A glycine in the middle of a helix leaves a bare spot among bulky neighbours on the target, a DUF1816 domain-containing protein from an unclassified Pseudanabaena. The binder, a nanobody, lies along this helix and reaches a nearby strand with CDR3.

Target sequence: MGLENPNEHRSDRFNCPQWWIELFTAKPFCLYYFGAFQTFQEARILKQGFKQDLLDEGASIVCLTIKYCSPNQVTIPCSELTSQEFERLLSEVSDN

Starting nanobody, the first lead: QVQLQESGGGLVQAGGSLRLSCAASGTIFGINPRGWYRQAPGKERELVASISSSGVAGYADSVKGRFTISRDNAKNTVYLQMNSLKPEDTAVYYCAVFKRYPGGSTGNPLYWGQGTQVTVSS

Computed backbone of the complex, before any changes:
């Protein structure tokens, strides 16, 4: 015998890692996450389209990386990046 | 109320060609990315081709060089030209419309078609 918990449906505790495109731009400096994807292949197929969307807005692409992660935000302007994160992103090698 | 209707499926011999079409009604999706998925019996649905609003295409490795996605924004229609078909291409093919957001959740399509069967015999 068990009692059903009526409030379990929307728990943020289910923030599991999935595949994301991490894309860092200049003009403006901004970090984007596109996803979530269940597979690396979905991200790989879609990455050029998302890249072109940002280019069409006038941004420059600094790096693009496909990552298995759980981002807390999907758009992070430069003012919200730590100096350490900013330096990491400037040195990142893009996935091809 | 949005409806996506695939057409162009059927039975074809290995090495043959088919052209799938997906017409959208009820709303114009001229700026949304579009895609084609397929699902073979007993397998998970997989993305095989995508196209951005500006015409940038992406392909799964298994279809690259054989399949071509294109779009006609005036007709609100996306196409999949499938050449050099193989028995492993046998599946139900679904068209999809993706969300259009700069940065954000784009992993789940907004709309799906009903699907069209493609059967490739050896």
């Amino acid at each position: 015998m068990g009692l059903e918990n009526p409030n379990e449906h929307r728990s943020d505790r289910f923030n599991c890692p999935q595949w994301w495109i991490e894309l860092f731009t200049a003009k403006p400096f901004c970090l984007y996450y596109f996803g979530a994807f269940q597979t690396f292949q979905e991200a790989r197929i879609l990455k050029q389209g998302f890249k072109q969307d940002l280019l069409d807005e006038g941004a420059s692409i600094v790096c693009l990386t496909i990552k298995y992660c759980s981002p807390n935000q999907v758009t992070i302007p430069c003012s919200e990046l730590t100096s350490q994160e900013f330096e990491r992103l400037l040195s990142e090698v893009s996935d091809n | 109320q949005v409806q996506l209707q695939e057409s162009g499926g059927g039975l074809v011999q290995a090495g043959g060609s088919l052209r799938l079409s997906c017409a959208a009604s009820g709303t114009i999706f001229g700026i949304n990315p579009r895609g084609w998925y397929r699902q073979a019996p007993g397998k998970e649905r997989e993305l095989v081709a995508s196209i951005s609003s500006s015409g940038v295409a992406g392909y799964a490795d298994s279809v690259k060089g054989r399949f071509t996605i294109s779009r006609d924004n005036a007709k609100n229609t996306v196409y999949l030209q499938m050449n050099s078909l193989k028995p492993e291409d046998t599946a139900v093919y679904y068209c999809a419309v993706f969300k259009r957001y700069p940065g954000g959740s784009t992993g789940n399509p907004l709309y799906w078609g009903q699907g069209t069967q493609v059967t490739v015999s050896s």

All structures and effects here are a model's predictions, plausible but untested by experiment. Numbering is sequential along each chain, and residues belong to the nanobody unless marked as the target's.

## Mutant 1

Problem: What does S52T+Y101V do?

Solution: It is predicted to weaken binding greatly. In the lead, S52 of CDR2 rests against target G49, while Y101 of CDR3 grazes target F34. The mutant has no reliable placement, possibly because threonine's extra methyl crowds the helix.

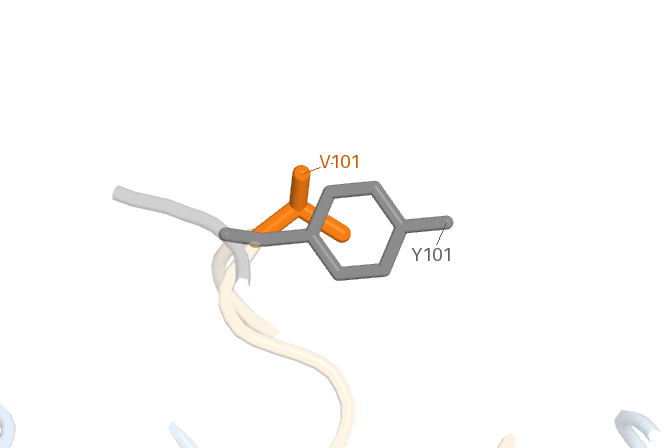
Y101V, with no target residue near enough to draw; close-ups show old side chains in gray, new ones in orange and target residues in blue. Only one of the repeated predictions is pictured each time, with dashes for its possible hydrogen bonds; only those that persist from model to model count as bonds in the text.

## Mutant 2

Problem: How does S53R+G103L fare?

Solution: Predicted binding is about unchanged, so the lead stays. Arginine, like serine, only brushes target D53 despite its complementary charge. L103 loses a faint contact with target F34, while framework Y37 gains a hydrogen bond to target E42.

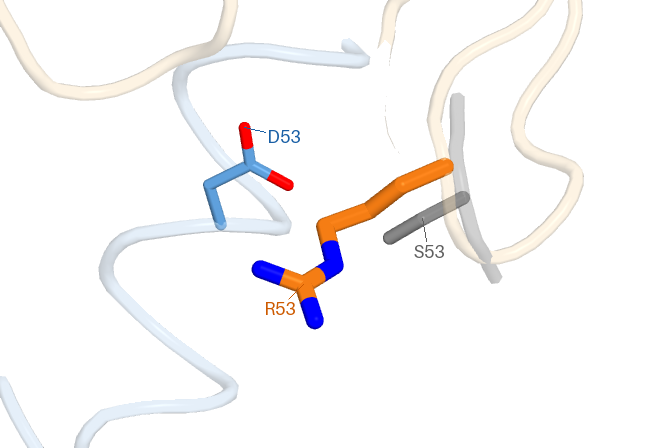
S53R beside target D53.

## Mutant 3

Problem: What follows from S52D+T106S?

Solution: Binding is predicted to weaken sharply, and no dependable pose emerges. The lead's T106 pairs backbones with target G35 and touches target F50. S52 is again replaced, suggesting that its spot against target G49 suits neither added bulk nor charge.

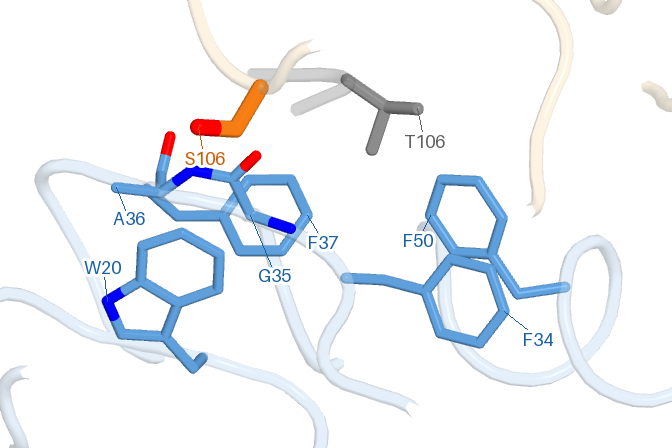
T106S laid onto the lead's pose, near target F34, G35, F37 and F50.

## Mutant 4

Problem: Does Y101V+T106N matter?

Solution: Predicted binding holds level, and neither mutation is kept. N106 gives up the bond to target G35, while S54 gains hydrogen bonding to target D53. V101 still grazes target F34, and its tolerance here points to S52T as mutant 1's likely trouble.

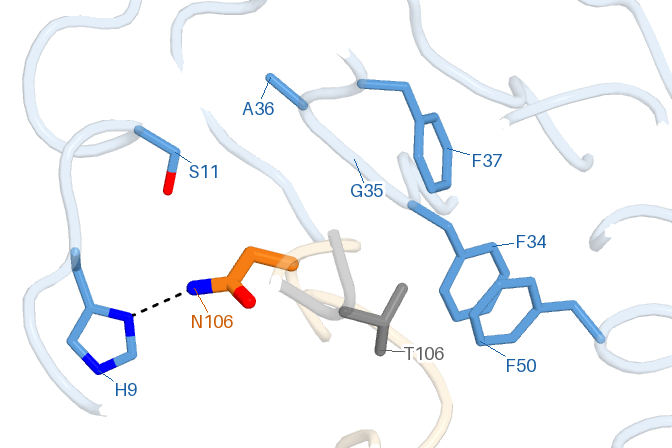
T106N near target G35, A36 and F50.

## Mutant 5

Problem: What about S50M+V56T, both in CDR2?

Solution: The pair is predicted to weaken binding, leaving the placement uncertain. Methionine lacks the hydroxyl that bonds S50 to the backbone of target I45, and threonine adds polarity where V56 lies against target Q48 and Q52. Either could be responsible.

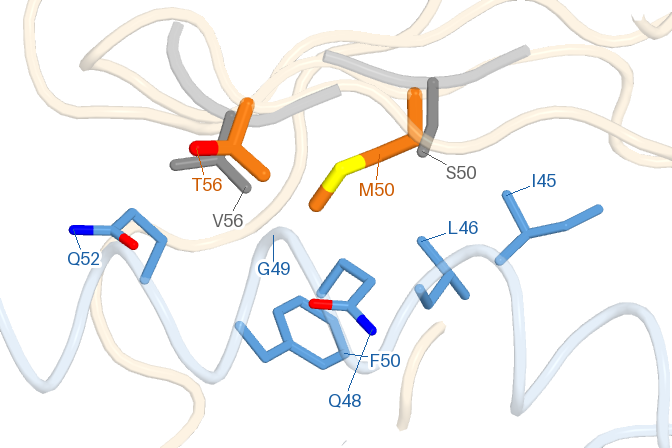
S50M+V56T along target I45, Q48, G49 and Q52.

## Mutant 6

Problem: How does S53Y+F98N compare?

Solution: Modelled binding is far weaker, without a trustworthy pose. S53 hardly meets target D53, but F98 covers target L46, so trading that hydrophobic ring for a small amide is the likelier cause.

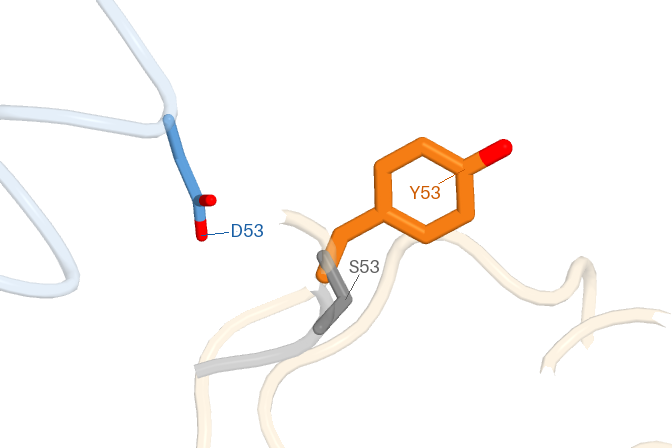
S53Y beside target D53.

## Mutant 7

Problem: What happens with G58F+G107F?

Solution: It is predicted to weaken binding severely, and the complex is poorly defined. In the lead, G58 skims target I45 and G107 pairs backbones with target G35. Such close approaches may leave no room for rings.

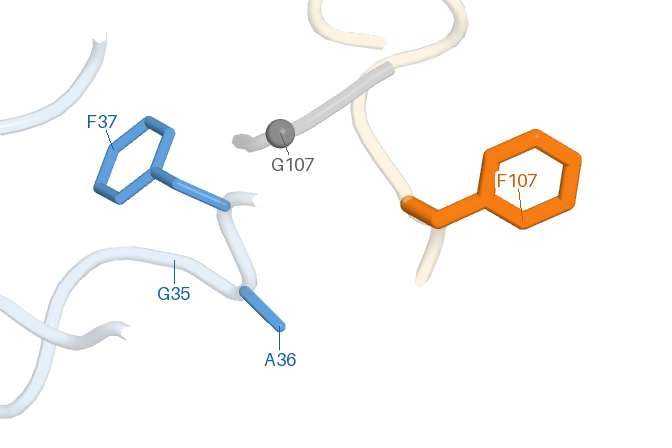
G107F laid onto the lead's pose, near target G35, A36 and F37.

## Mutant 8

Problem: What does I31Y+P33I+T106G+L110T do?

Solution: It is predicted to strengthen binding and becomes the current lead. Previously idle CDR1 positions now engage the helix: Y31 lies over target D53, D56 and E57, hydrogen-bonding to the D56 backbone, and I33 covers target G49 and F50. G106 keeps the bond to target G35 but leaves F50, and T110 makes no lasting contact. S54 gains a hydrogen bond to target D56, and R100 a salt bridge to target E57. Wider helix coverage plausibly helps, though no single mutation can be credited.

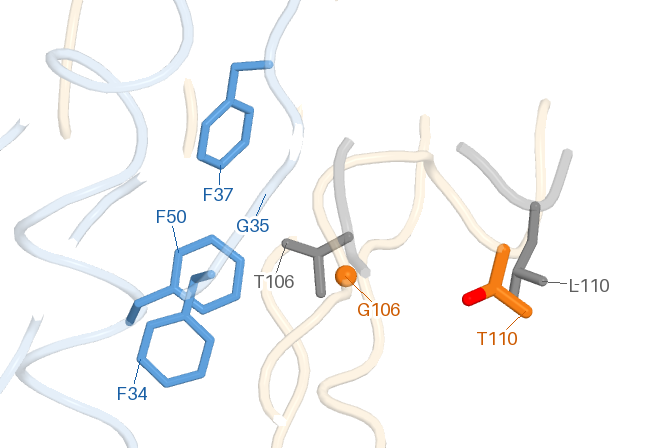
T106G+L110T with target F34, G35, F37 and F50.

## Mutant 9

Problem: Does Y31R+G103P make a difference?

Solution: Predicted binding is much the same, so the lead stands. R31 reproduces tyrosine's contacts with the target's acidic patch. P103 loses glycine's backbone bond to target T75 and G106 its bond to target G35, while R100 reaches target L54.

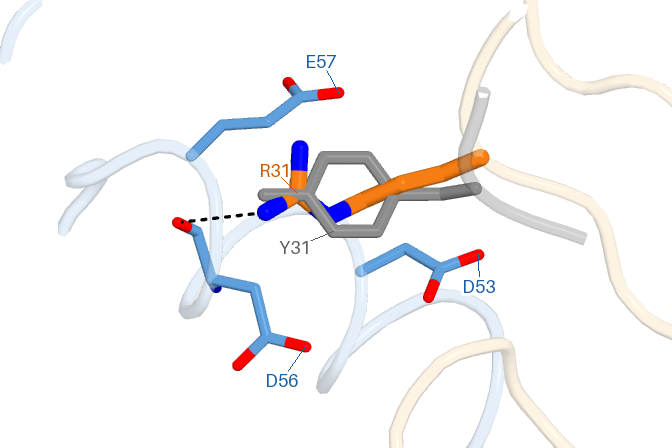
Y31R against target D53, D56 and E57.

## Mutant 10

Problem: How does V56N+G58V+G103I+G106V fare?

Solution: Binding is predicted to weaken greatly, and the nanobody shifts. N56 hydrogen-bonds to target Q52 and V58 presses on target I45, but CDR3 positions 103 and 106 lose their backbone bonds to target T75 and G35. Branched side chains may not fit where these glycines sit.

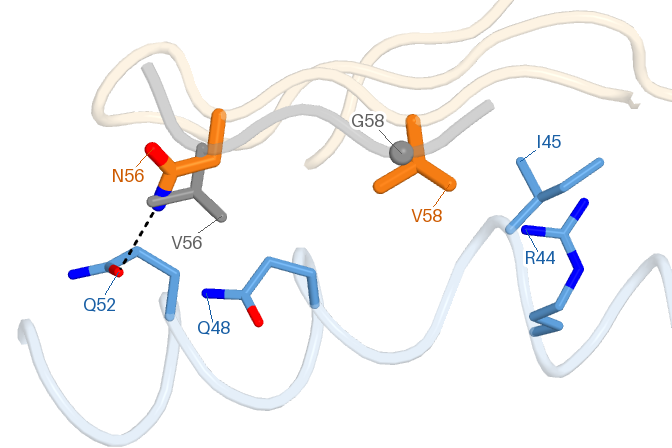
V56N+G58V near target R44, I45, Q48 and Q52.

## Mutant 11

Problem: What comes of S54R+S105V?

Solution: It is predicted to weaken binding. R54 turns a hydrogen bond with target D56 into a salt bridge, while V105 loses only light contacts with target Y33 and V74. These contacts do not readily explain the decline.

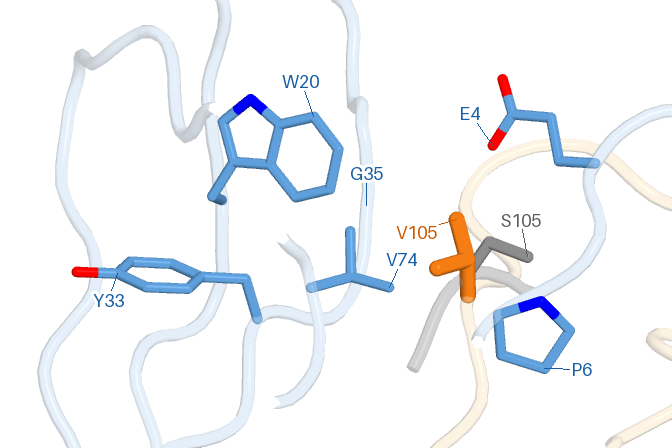
S105V among target P6, Y33, G35 and V74.

## Mutant 12

Problem: What about K99L+N108V, both in CDR3?

Solution: The pair is predicted to strengthen binding and is carried forward. Position 99 makes no lasting contact before or after, while V108 newly brushes target G35 and A36. A nonpolar side chain may suit this strand edge, but such faint contacts explain little.

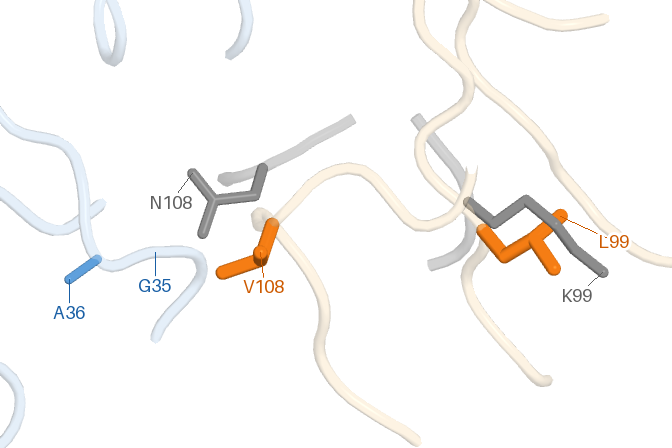
K99L+N108V with target G35 and A36.

## Mutant 13

Problem: What follows from S50F+R100V?

Solution: Predicted binding weakens drastically, with no credible pose. Phenylalanine cannot make serine's bond to target I45. Valine lacks the reach and charge with which R100 lies against target F34 and L54 and pairs with target E57. Both losses may contribute.

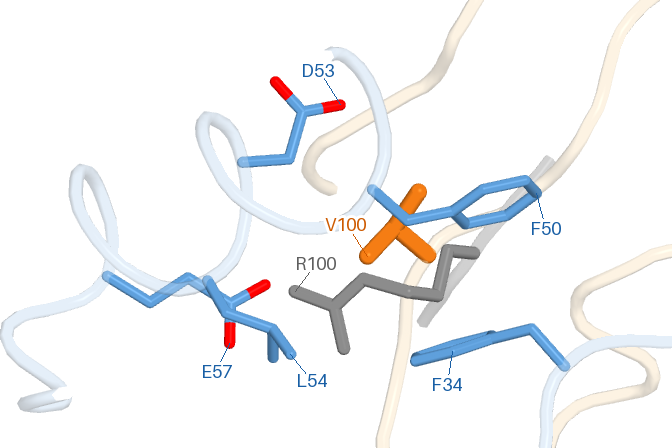
R100V near target F34, F50, L54 and E57.

## Mutant 14

Problem: How does S53T+S54G compare?

Solution: Modelled binding is essentially unchanged, and the lead remains. T53 still grazes target D53, and G54 drops the hydrogen bond to target D56, which therefore seems dispensable.

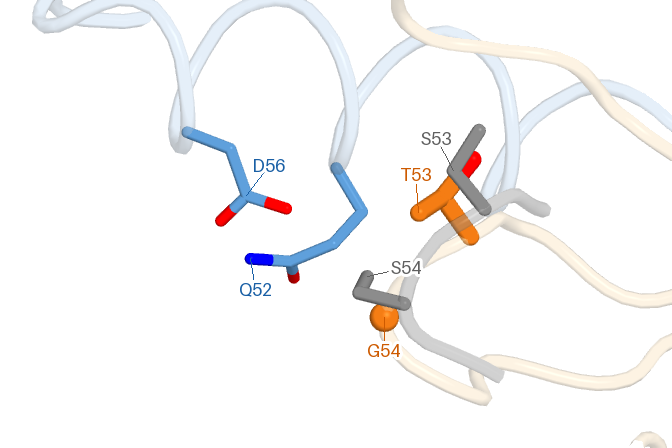
S53T+S54G with target Q52 and D56.

## Mutant 15

Problem: Does S54L+G58Y matter?

Solution: It is predicted to weaken binding greatly, and the placement becomes unreliable. Leucine cannot hydrogen-bond to target D56, but that bond already appears optional. Suspicion falls on Y58 crowding target I45, since every mutant enlarging G58 fares badly.

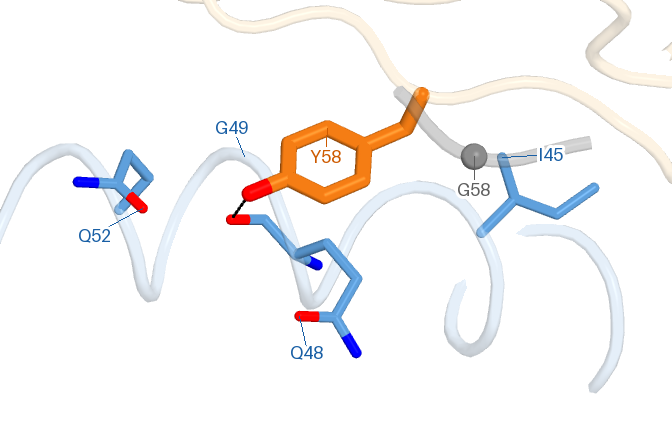
G58Y near target I45, Q48, G49 and Q52.

## Mutant 16

Problem: What happens with Y31P+G104K?

Solution: Predicted binding stays about level, and the pair is not kept. P31 retains only a trace of tyrosine's contacts, at target D53, and K104 merely brushes target V74. CDR3 loses hydrogen bonds to target Y33 and T75, while S105 replaces G106 in bonding to target G35. Why these losses cost so little is unclear.

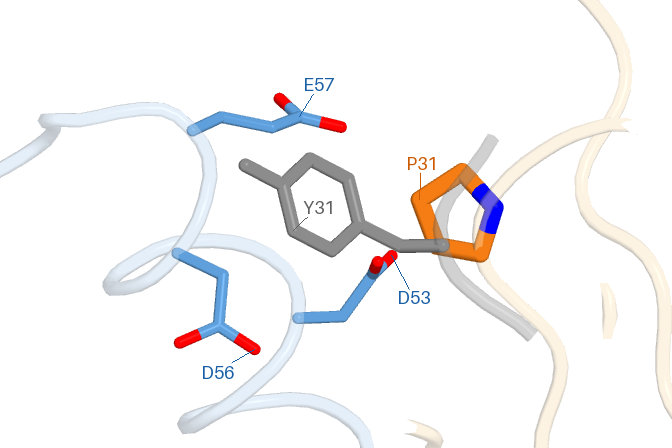
Y31P beside target D53, D56 and E57.

## Mutant 17

Problem: What does Y31I+V56I+G106T+V108T do?

Solution: Binding is predicted to weaken. I31 keeps target D53 but loses D56 and E57, while I56 preserves valine's contacts. T106 cedes the bond with target G35 to G107, T108 slips off that glycine, and S105 lets go of target V74 and T75. Since position 31 tolerates even proline, the CDR3 changes may matter more.

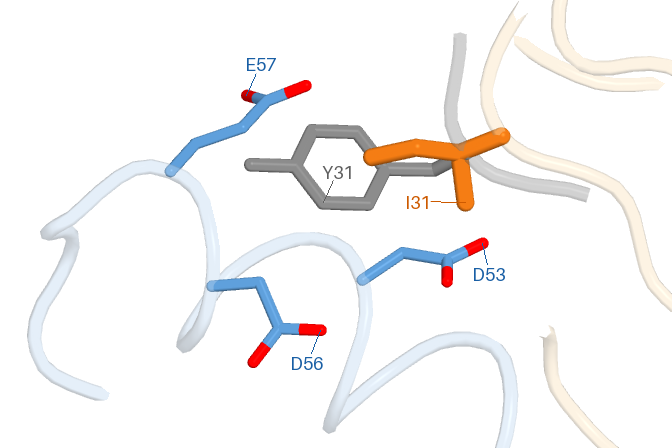
Y31I beside target D53, D56 and E57.

## Mutant 18

Problem: How does A57T+P109T fare?

Solution: It is predicted to strengthen binding and takes the lead. Neither position holds a target contact before or after, so the effect seems indirect, perhaps because removing proline lets CDR3 resettle. R100 now meets target F50, Y101 meets target V74, and G106 bonds to target T75, while S105 loses its hold on target Y33, F34 and V74.

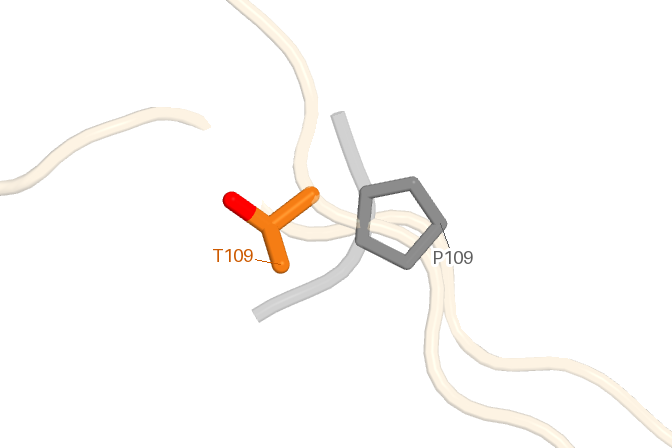
P109T, with no target residue near enough to draw.

## What the predictions favor

Mutant 18 is the best design, predicted to bind far more strongly than the start. It carries I31Y+P33I+A57T+K99L+T106G+N108V+P109T+L110T.

Final sequence: QVQLQESGGGLVQAGGSLRLSCAASGTIFGYNIRGWYRQAPGKERELVASISSSGVTGYADSVKGRFTISRDNAKNTVYLQMNSLKPEDTAVYYCAVFLRYPGGSGGVTTYWGQGTQVTVSS

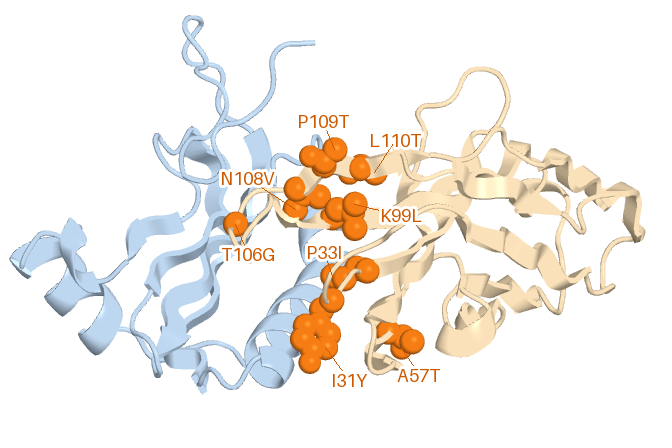
The final complex, with the target pale blue, the nanobody pale orange and side chains changed from the start as orange spheres.

Along the helix, the predictions favor small residues at S50, S52 and G58, surrounded by hydrophobic ones: I33 on target G49 and F50, L47 and F98 on target L46, and V56 on target Q48 and Q52. Polar partners hold the ends, with Y37 bonding to target E42, D61 pairing with target R44, and R100 with target E57. Y31 covers the acidic patch but seems replaceable.

At the strands, they favor a CDR3 that offers its backbone, with G106, G107 and V108 bonding to target T75, Y33 and G35 respectively. The valine also nestles among target F34, F37 and F50.

They argue against enlarging positions 50, 52 or 58, adding bulk at 106 or 107, and removing the ring of F98 or the charge of R100, although each warning comes from combined mutations. Extra arginines facing the acidic patch bring no predicted gain in the mutants tried.